Reading a Lysine-Rich Face: Worked Candidates for a Minibinder Against uL24

The target is the large ribosomal subunit protein uL24 from Cyanobacteriota, and the binder is a 65-residue chain of three helices. The chemical problem is a mixed surface. Target lysines K38, K42, K45 and K56, together with R54, spread positive charge over the site, while F72, V58, L40 and P75 offer nonpolar patches between them. A binder has to answer the charge and still cover the greasy parts.

Every structure and every binding effect described here is computed; none has been measured in a laboratory.

Target sequence: MAGRKSSTPTRHKMHVKTGDTVQVISGRDKGKVGEVIKTLPKSSKVVVKDVNIRTKHVKPQQEGESGQIQTFEAPIHSSNVMHYSEKEKVASRIGYQLTEDGRKVRVLKKTGEVID

Starting binder sequence: SEEDIRELVQDYSELFALYVERGIEHSIIAEFLYEEIYEYLRGDEPLSAEALRRVLEEYEREANQ

Co-folded model of the target and the binder:
Amino acid sequence: MAGRKSSTPTRHKMHVKTGDTVQVISGRDKGKVGEVIKTLPKSSKVVVKDVNIRTKHVKPQQEGESGQIQTFEAPIHSSNVMHYSEKEKVASRIGYQLTEDGRKVRVLKKTGEVID
Amino acid sequence: SEEDIRELVQDYSELFALYVERGIEHSIIAEFLYEEIYEYLRGDEPLSAEALRRVLEEYEREANQ
């Protein structure tokens, strides 16, 4: 039987949230670490600071003037990132831990750090 | 499905708005969306490509005022 899912897949939820620190684990930016600045839940993509940078030339307003350069982060698929502990300098999967009031918070499995 | 496309349009409209908020020129954002439409078609993500196309069309419509 094809893989059994251990969690409820929802189209509007992702394992990463805006503000999380992640490391790119595959693709051309492999190894880069950055903060998630936007999530695109329906397509399972994220925008990560300084990752997948696009460089574009802004046309000059007058003939003879130099144009300007604009850069921005393009989305990458969330499967290409993993949570990252800046303290321990390691990428880690997340798990969950209950607080005293019964809420689940995310923790890094490798370090025990609470990231919520 | 059309519902899936509308949800993707919401995501990419928010991405467009993020870029506008960061001061990226509208023509540059449009160029980027056009390029991404091609990439998503090549990568077998046709619903995302359609959503990007709709966001781009809305931008172009607004730019013609």

In the starting model, binder helix 1 runs along the lysines: D4 and E7 form salt bridges with target K42, E14 pairs with K38, and the D11 side chain hydrogen-bonds to the backbone of K42. L8 and L15 add nonpolar contact. Near the end of that helix, Y19 packs on target F72, and its side chain hydrogen-bonds to the backbone of E73. In the loop that follows, the backbones of G23 and E25 hydrogen-bond to Q70. Helix 2 brings I28 and F32 to the nonpolar patches, and E31, E35 and E36 to K56 and R54. Each candidate below is compared with the baseline, the best design so far, which at first is this one.

Candidate 1 carries three mutations in helix 1: E7N, Y12L and L18K. How does swapping an acid for an amide, an aromatic for an aliphatic and a leucine for a lysine change predicted binding?

Prediction: much weaker than the baseline, which stays as it is. E7 had packed on target K42 and paired with its charge, L18 had packed on K38, and Y12 had made only marginal contact. The variant is not placed with any confidence, so its new contacts can't be read. One inference is that both E7N and L18K make the binder less negative where the target is rich in lysine, but the three mutations are not separated.

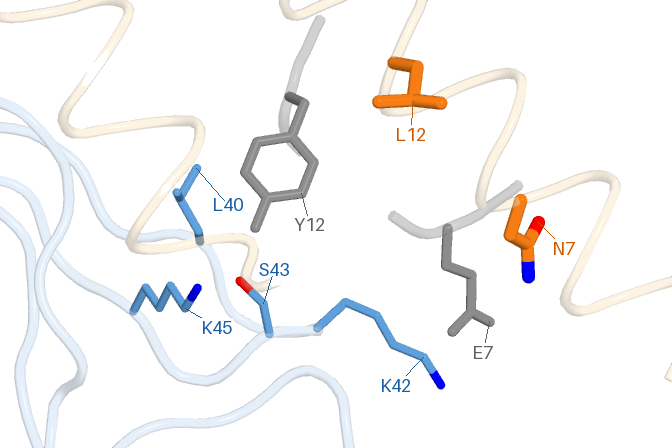
E7N and Y12L laid onto the earlier design's pose, with old side chains gray, new ones orange and target residues L40, K42, S43 and K45 blue. Throughout, dashed lines are the polar contacts of just the one model drawn; the description keeps to bonds found in a majority of the models.

Candidate 2 has one mutation, E62R, near the end of helix 3. What happens when this acid becomes a base?

Prediction: the candidate comes out ahead, and R62 joins the baseline. Neither E62 nor R62 holds a steady contact with the target. Elsewhere, L18 now reaches target I37, F32 reaches P75 and E36 pairs with K45, while L8 loses S43, L15 loses P75 and E35 loses its salt bridge with K56. These shifts go both ways, and the contacts don't explain the gain.

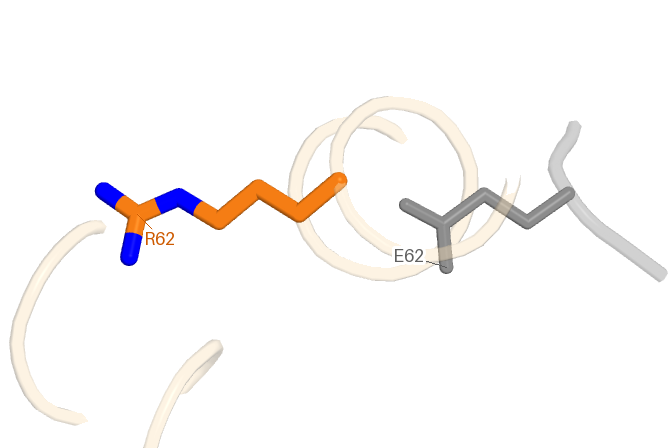
E62R, with the old binder laid onto the new pose and no target residue close enough to be drawn.

Candidate 3 combines E3K, Q10R and R22M, all in helix 1. Two positions gain a positive charge and one loses it. Where does the balance fall?

Prediction: the trio outperforms the baseline in silico, and all three mutations are carried forward. Positions 3 and 10 have no steady target contact before or after. R22 had a salt bridge with target E73; M22 gives that up and packs on F72 instead. In the starting model R22 also lay close to the like-charged K49, so shedding its charge may help, though nothing here isolates it from the other two.

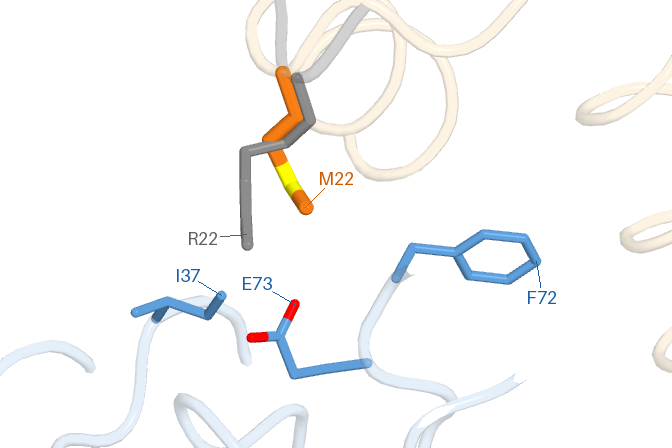
R22M, with target residues I37, F72 and E73.

Candidate 4 tests D11M and M22K in helix 1 with E39Q in helix 2. Can a nonpolar side chain stand in for the aspartate while a lysine takes over position 22?

Prediction: strongly deleterious, so the baseline is kept. M11 packs on target L40, P41 and K42, more neighbors than D11 touched, but the hydrogen bond from the D11 side chain to the K42 backbone is gone. K22 still packs on F72 and gains a salt bridge with E73. Q39 makes no steady contact where E39 made little, and D4 no longer packs on K42. Losing an acid beside K42 is a plausible cause, although the mutations came together.

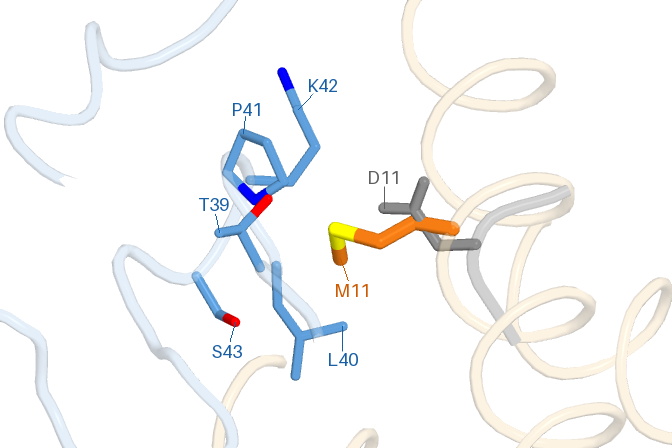
D11M, with target residues T39, L40, P41, K42 and S43.

Candidate 5 is F32Y in helix 2, which adds a single hydroxyl group to an aromatic ring. Is that tolerated?

Prediction: the candidate comes out behind, and F32 stays. F32 packs on target R54, F72, A74 and P75; Y32 keeps the first three and loses P75. Nearby contacts rearrange too, with L15 trading L40 for P75 and E36 trading K45 for R54. The likely reason is that a polar hydroxyl suits this largely nonpolar pocket less well than a plain ring.

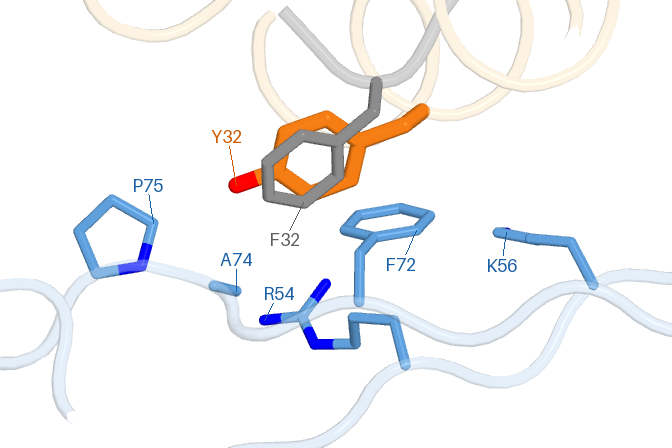
F32Y, with target residues R54, K56, F72, A74 and P75.

Candidate 6 is E35Y, also in helix 2. What does it cost, or bring, to exchange this acid for an aromatic?

Prediction: about neutral, and the baseline is unchanged. E35 has only a marginal contact with target K56 by this stage, and Y35 has no steady one. E39 picks up a salt bridge with K45. With so little contact at position 35 to begin with, a small effect is unsurprising.

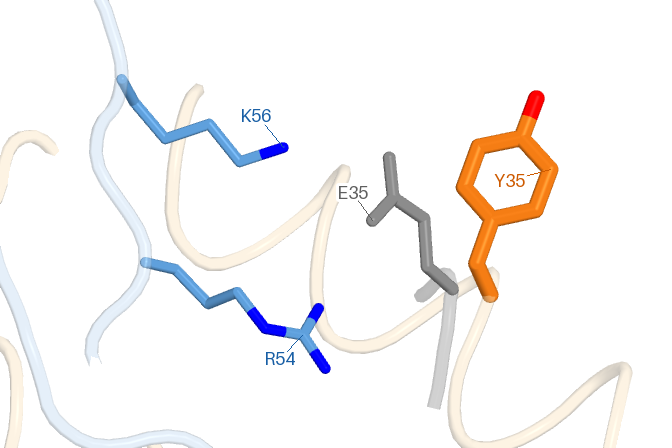
E35Y, with target residues R54 and K56.

Candidate 7 brings in two large aromatics, L8W and L18W in helix 1, plus G23N in the loop. Does more surface mean more binding?

Prediction: binding is much weaker, and the baseline stands. W8 still packs on target K42, W18 keeps I37 but loses K38, and the N23 backbone keeps its hydrogen bond to Q70. Around them, E14 loses both its packing and its salt bridge with K38, and M22 leaves F72. L15 gains V47 and P75, and E31 gains a salt bridge with K56. The bulk of tryptophan may be pushing neighbors aside, but the set doesn't show which mutation is responsible.

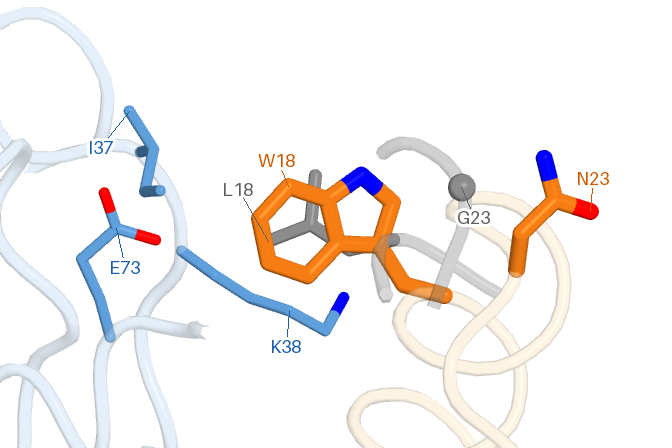
L18W and G23N, with target residues I37, K38 and E73.

Candidate 8 joins E14A and M22P in helix 1 with E25Y in the loop. How do a lost charge, a proline and a new aromatic add up?

Prediction: far behind the baseline, which is retained. E14 had packed on and paired with target K38, M22 had packed on F72, and E25 had packed on V58 while its backbone bonded to Q70. No reliable pose is found for the variant, so none of these can be traced further. Proline fits poorly within helices, which makes M22P one suspect among three.

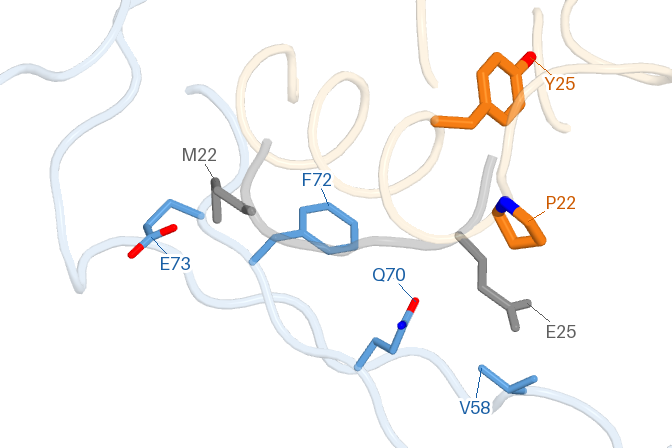
E25Y and M22P laid onto the earlier design's pose, with target residues V58, Q70, F72 and E73.

Candidate 9 is G23T alone, at the loop between helices 1 and 2. Can this glycine carry a side chain?

Prediction: strongly deleterious, so G23 remains. In the baseline, the G23 backbone hydrogen-bonds to target Q70; with T23 the model settles on no trustworthy pose. Glycine can take up backbone shapes that residues with side chains find difficult, so the turn itself may depend on it.

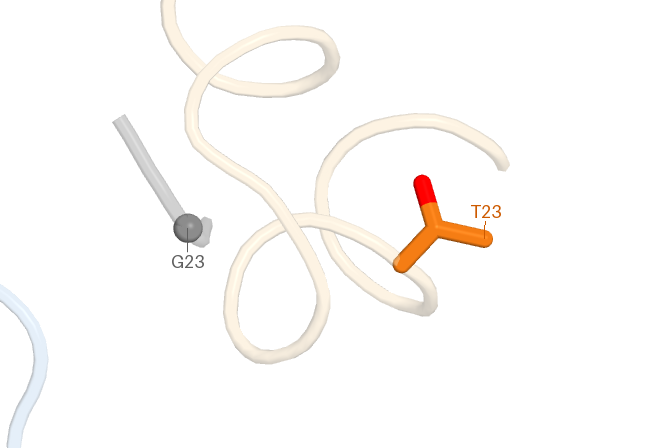
G23T laid onto the earlier design's pose, with no target residue close enough to be drawn.

Candidate 10 is E7D in helix 1, which keeps the charge but shortens the side chain. Does the length matter?

Prediction: roughly a tie, and E7 is kept. D7 still packs on target K42, although the salt bridge seen with E7 is no longer present. The negative charge remains near the lysine, which may be why so little changes.

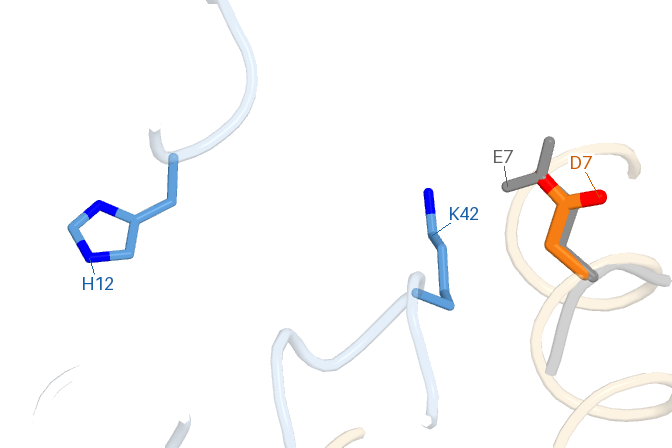
E7D, with target residues H12 and K42.

Candidate 11 puts together L33V and E39D in helix 2 and A51I in helix 3. What do three conservative changes of size do?

Prediction: neutral, with no change to the baseline. L33 and A51 have no steady target contact, and neither do their replacements. E39 only grazes target K45, and D39 loses even that. With so little contact at stake, the result fits.

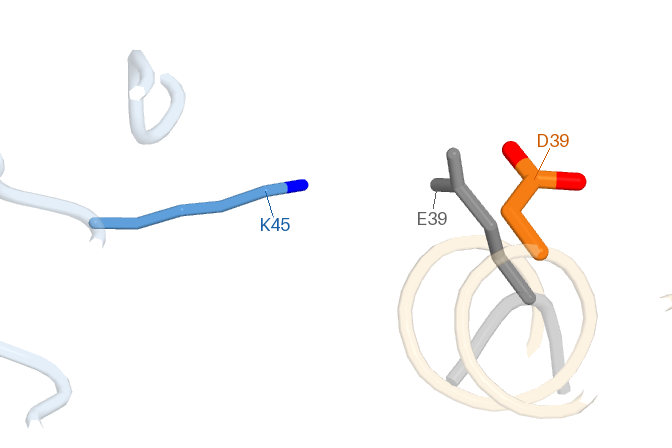
E39D, with target residue K45.

Candidate 12 sets R10Q and M22Q in helix 1 beside P46E in helix 3. What follows when position 22 becomes polar but stays uncharged?

Prediction: the candidate performs about as well as the baseline, which is not replaced. Q22 has only light contact with target I37, F72 and E73, where M22 packed on F72. Q10 now packs on the target's R11, binder D11 forms a salt bridge with that same arginine, and Y19 packs on E73. Position 46 stays out of contact. These gains may offset the looser fit at position 22.

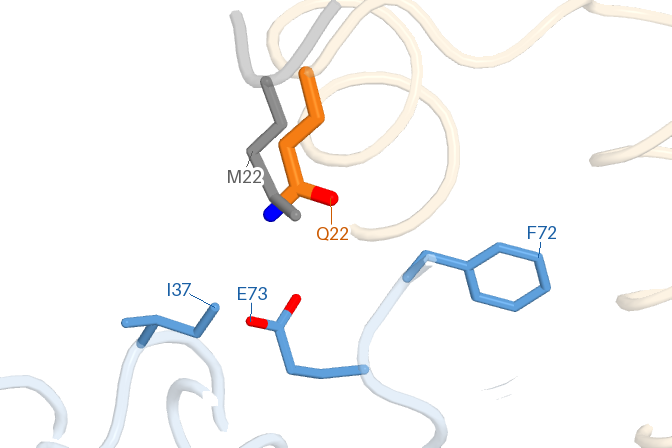
M22Q, with target residues I37, F72 and E73.

Candidate 13 has K3E in helix 1, E25D in the loop and S48T in helix 3. Is the shorter acid at position 25 good enough?

Prediction: no clear difference, so the baseline holds. D25 loses the packing on target V58 but keeps the hydrogen bond from its own backbone to Q70. Positions 3 and 48 make no steady contact in either version. The retained backbone bond may matter more than the lost side-chain contact.

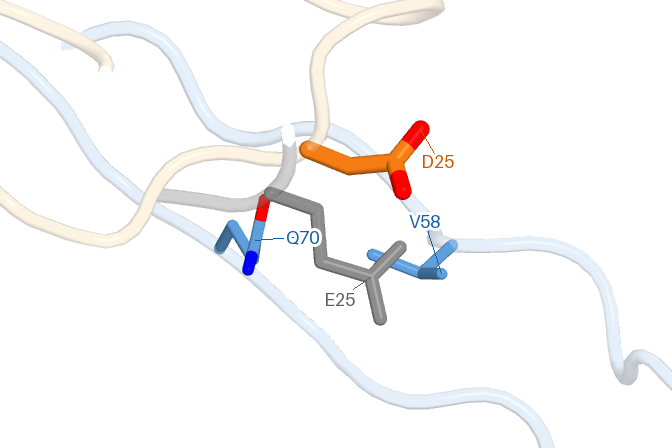
E25D, with target residues V58 and Q70.

Candidate 14 is Y19M in helix 1. Can a flexible nonpolar side chain replace this tyrosine?

Prediction: it underperforms badly in silico, and Y19 stays. M19 still packs on target F72, but the hydrogen bond from the tyrosine side chain to the E73 backbone disappears, and methionine has no hydroxyl to restore it. Other contacts move as well: E7 loses its salt bridge with K42, L15 loses L40 and L18 loses I37, while I28 gains F72 and E31 gains K56.

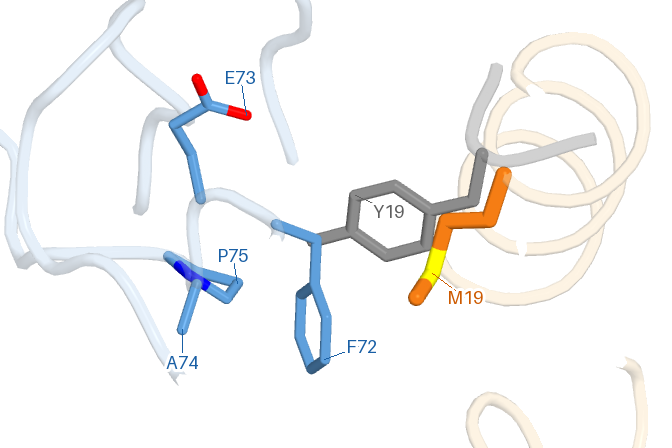
Y19M, with target residues F72, E73, A74 and P75.

Candidate 15 removes two acids from helix 1, D4Q and E14N, and enlarges a helix 2 residue, I28F. Does the larger ring make up for the missing charges?

Prediction: much weaker binding, and the baseline is untouched. F28 packs on target K56, H57, V58 and Q70, where I28 packed on K56 alone. Q4 keeps its packing on K42 without the salt bridge, and N14 only brushes K38. The two lost charge pairs are a reasonable explanation, but I28F can't be cleared of blame.

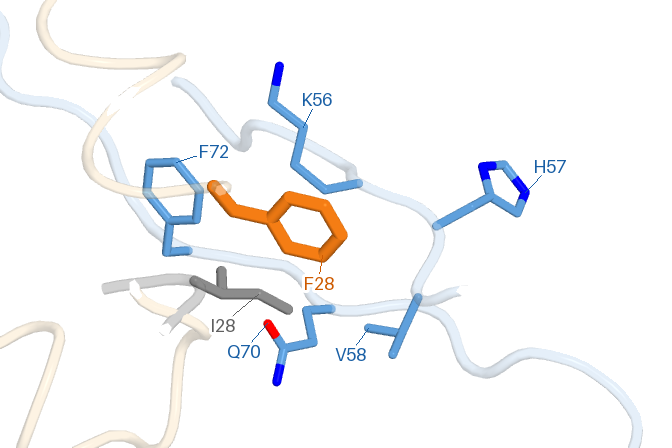
I28F, with target residues K56, H57, V58, Q70 and F72.

Candidate 16 is L8E in helix 1, an acid placed against a lysine. Does charge beat grease here?

Prediction: strongly deleterious, so L8 is kept. E8 still packs on target K42, yet no salt bridge with it appears. Y40 loses K42 and S43, while E31 pairs with K56, L15 gains P75 and E36 swaps K45 for R54. The loss of a nonpolar side chain may be what hurts, though the contacts alone don't account for so large a drop.

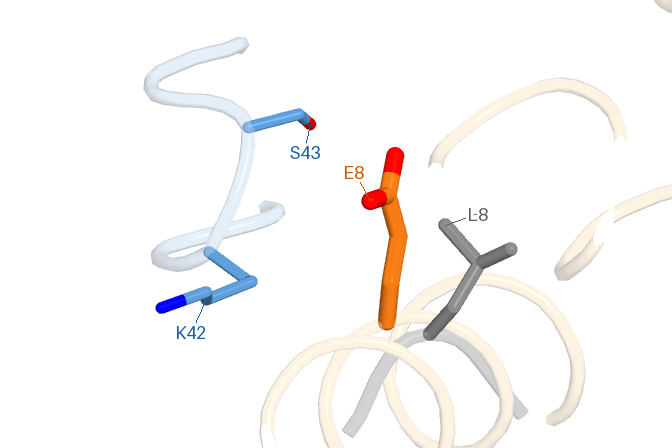
L8E, with target residues K42 and S43.

The best design overall is therefore the baseline carrying E62R, E3K, Q10R and R22M, and it is predicted to bind far better than the starting design.

Final binder sequence: SEKDIRELVRDYSELFALYVEMGIEHSIIAEFLYEEIYEYLRGDEPLSAEALRRVLEEYERRANQ

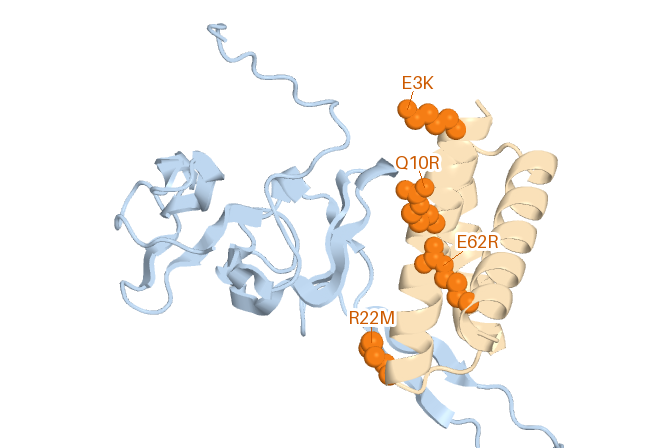
The whole final complex, with the target pale blue, the binder pale orange and the side chains that differ from the start shown as orange spheres.

What does this target want from a binder? The clearest lessons come from mutations tried alone. The predictions favor tyrosine at position 19, which combines an aromatic face for target F72 with a side-chain hydrogen bond to the E73 backbone. They favor glycine at 23, leucine rather than glutamate at 8, and phenylalanine over tyrosine at 32, by a smaller margin.

Acids along helix 1 suit the lysines. At position 7, aspartate does about as well as glutamate, so the charge seems to matter more than an exact salt bridge. Keeping D4, D11 and E14 is also favored, but with less certainty, since each was replaced only in company. The same caution covers tryptophan at 8 or 18 and phenylalanine at 28.

Position 22 is more forgiving than it first looks. Methionine arrived with a gain, yet glutamine came out level in another group, so packing on F72 there is not clearly essential. Positions 25 and 35 also tolerate some change: aspartate at 25, within a group, and tyrosine at 35. E62R is a reminder that a residue with no target contact can still shift the prediction, for reasons the contacts don't show.

What to avoid, then, is giving up acids that face lysines, putting a side chain on the loop glycine, adding polarity to the nonpolar contacts at 8 and 32, and assuming that a larger side chain or a longer list of contacts means stronger predicted binding.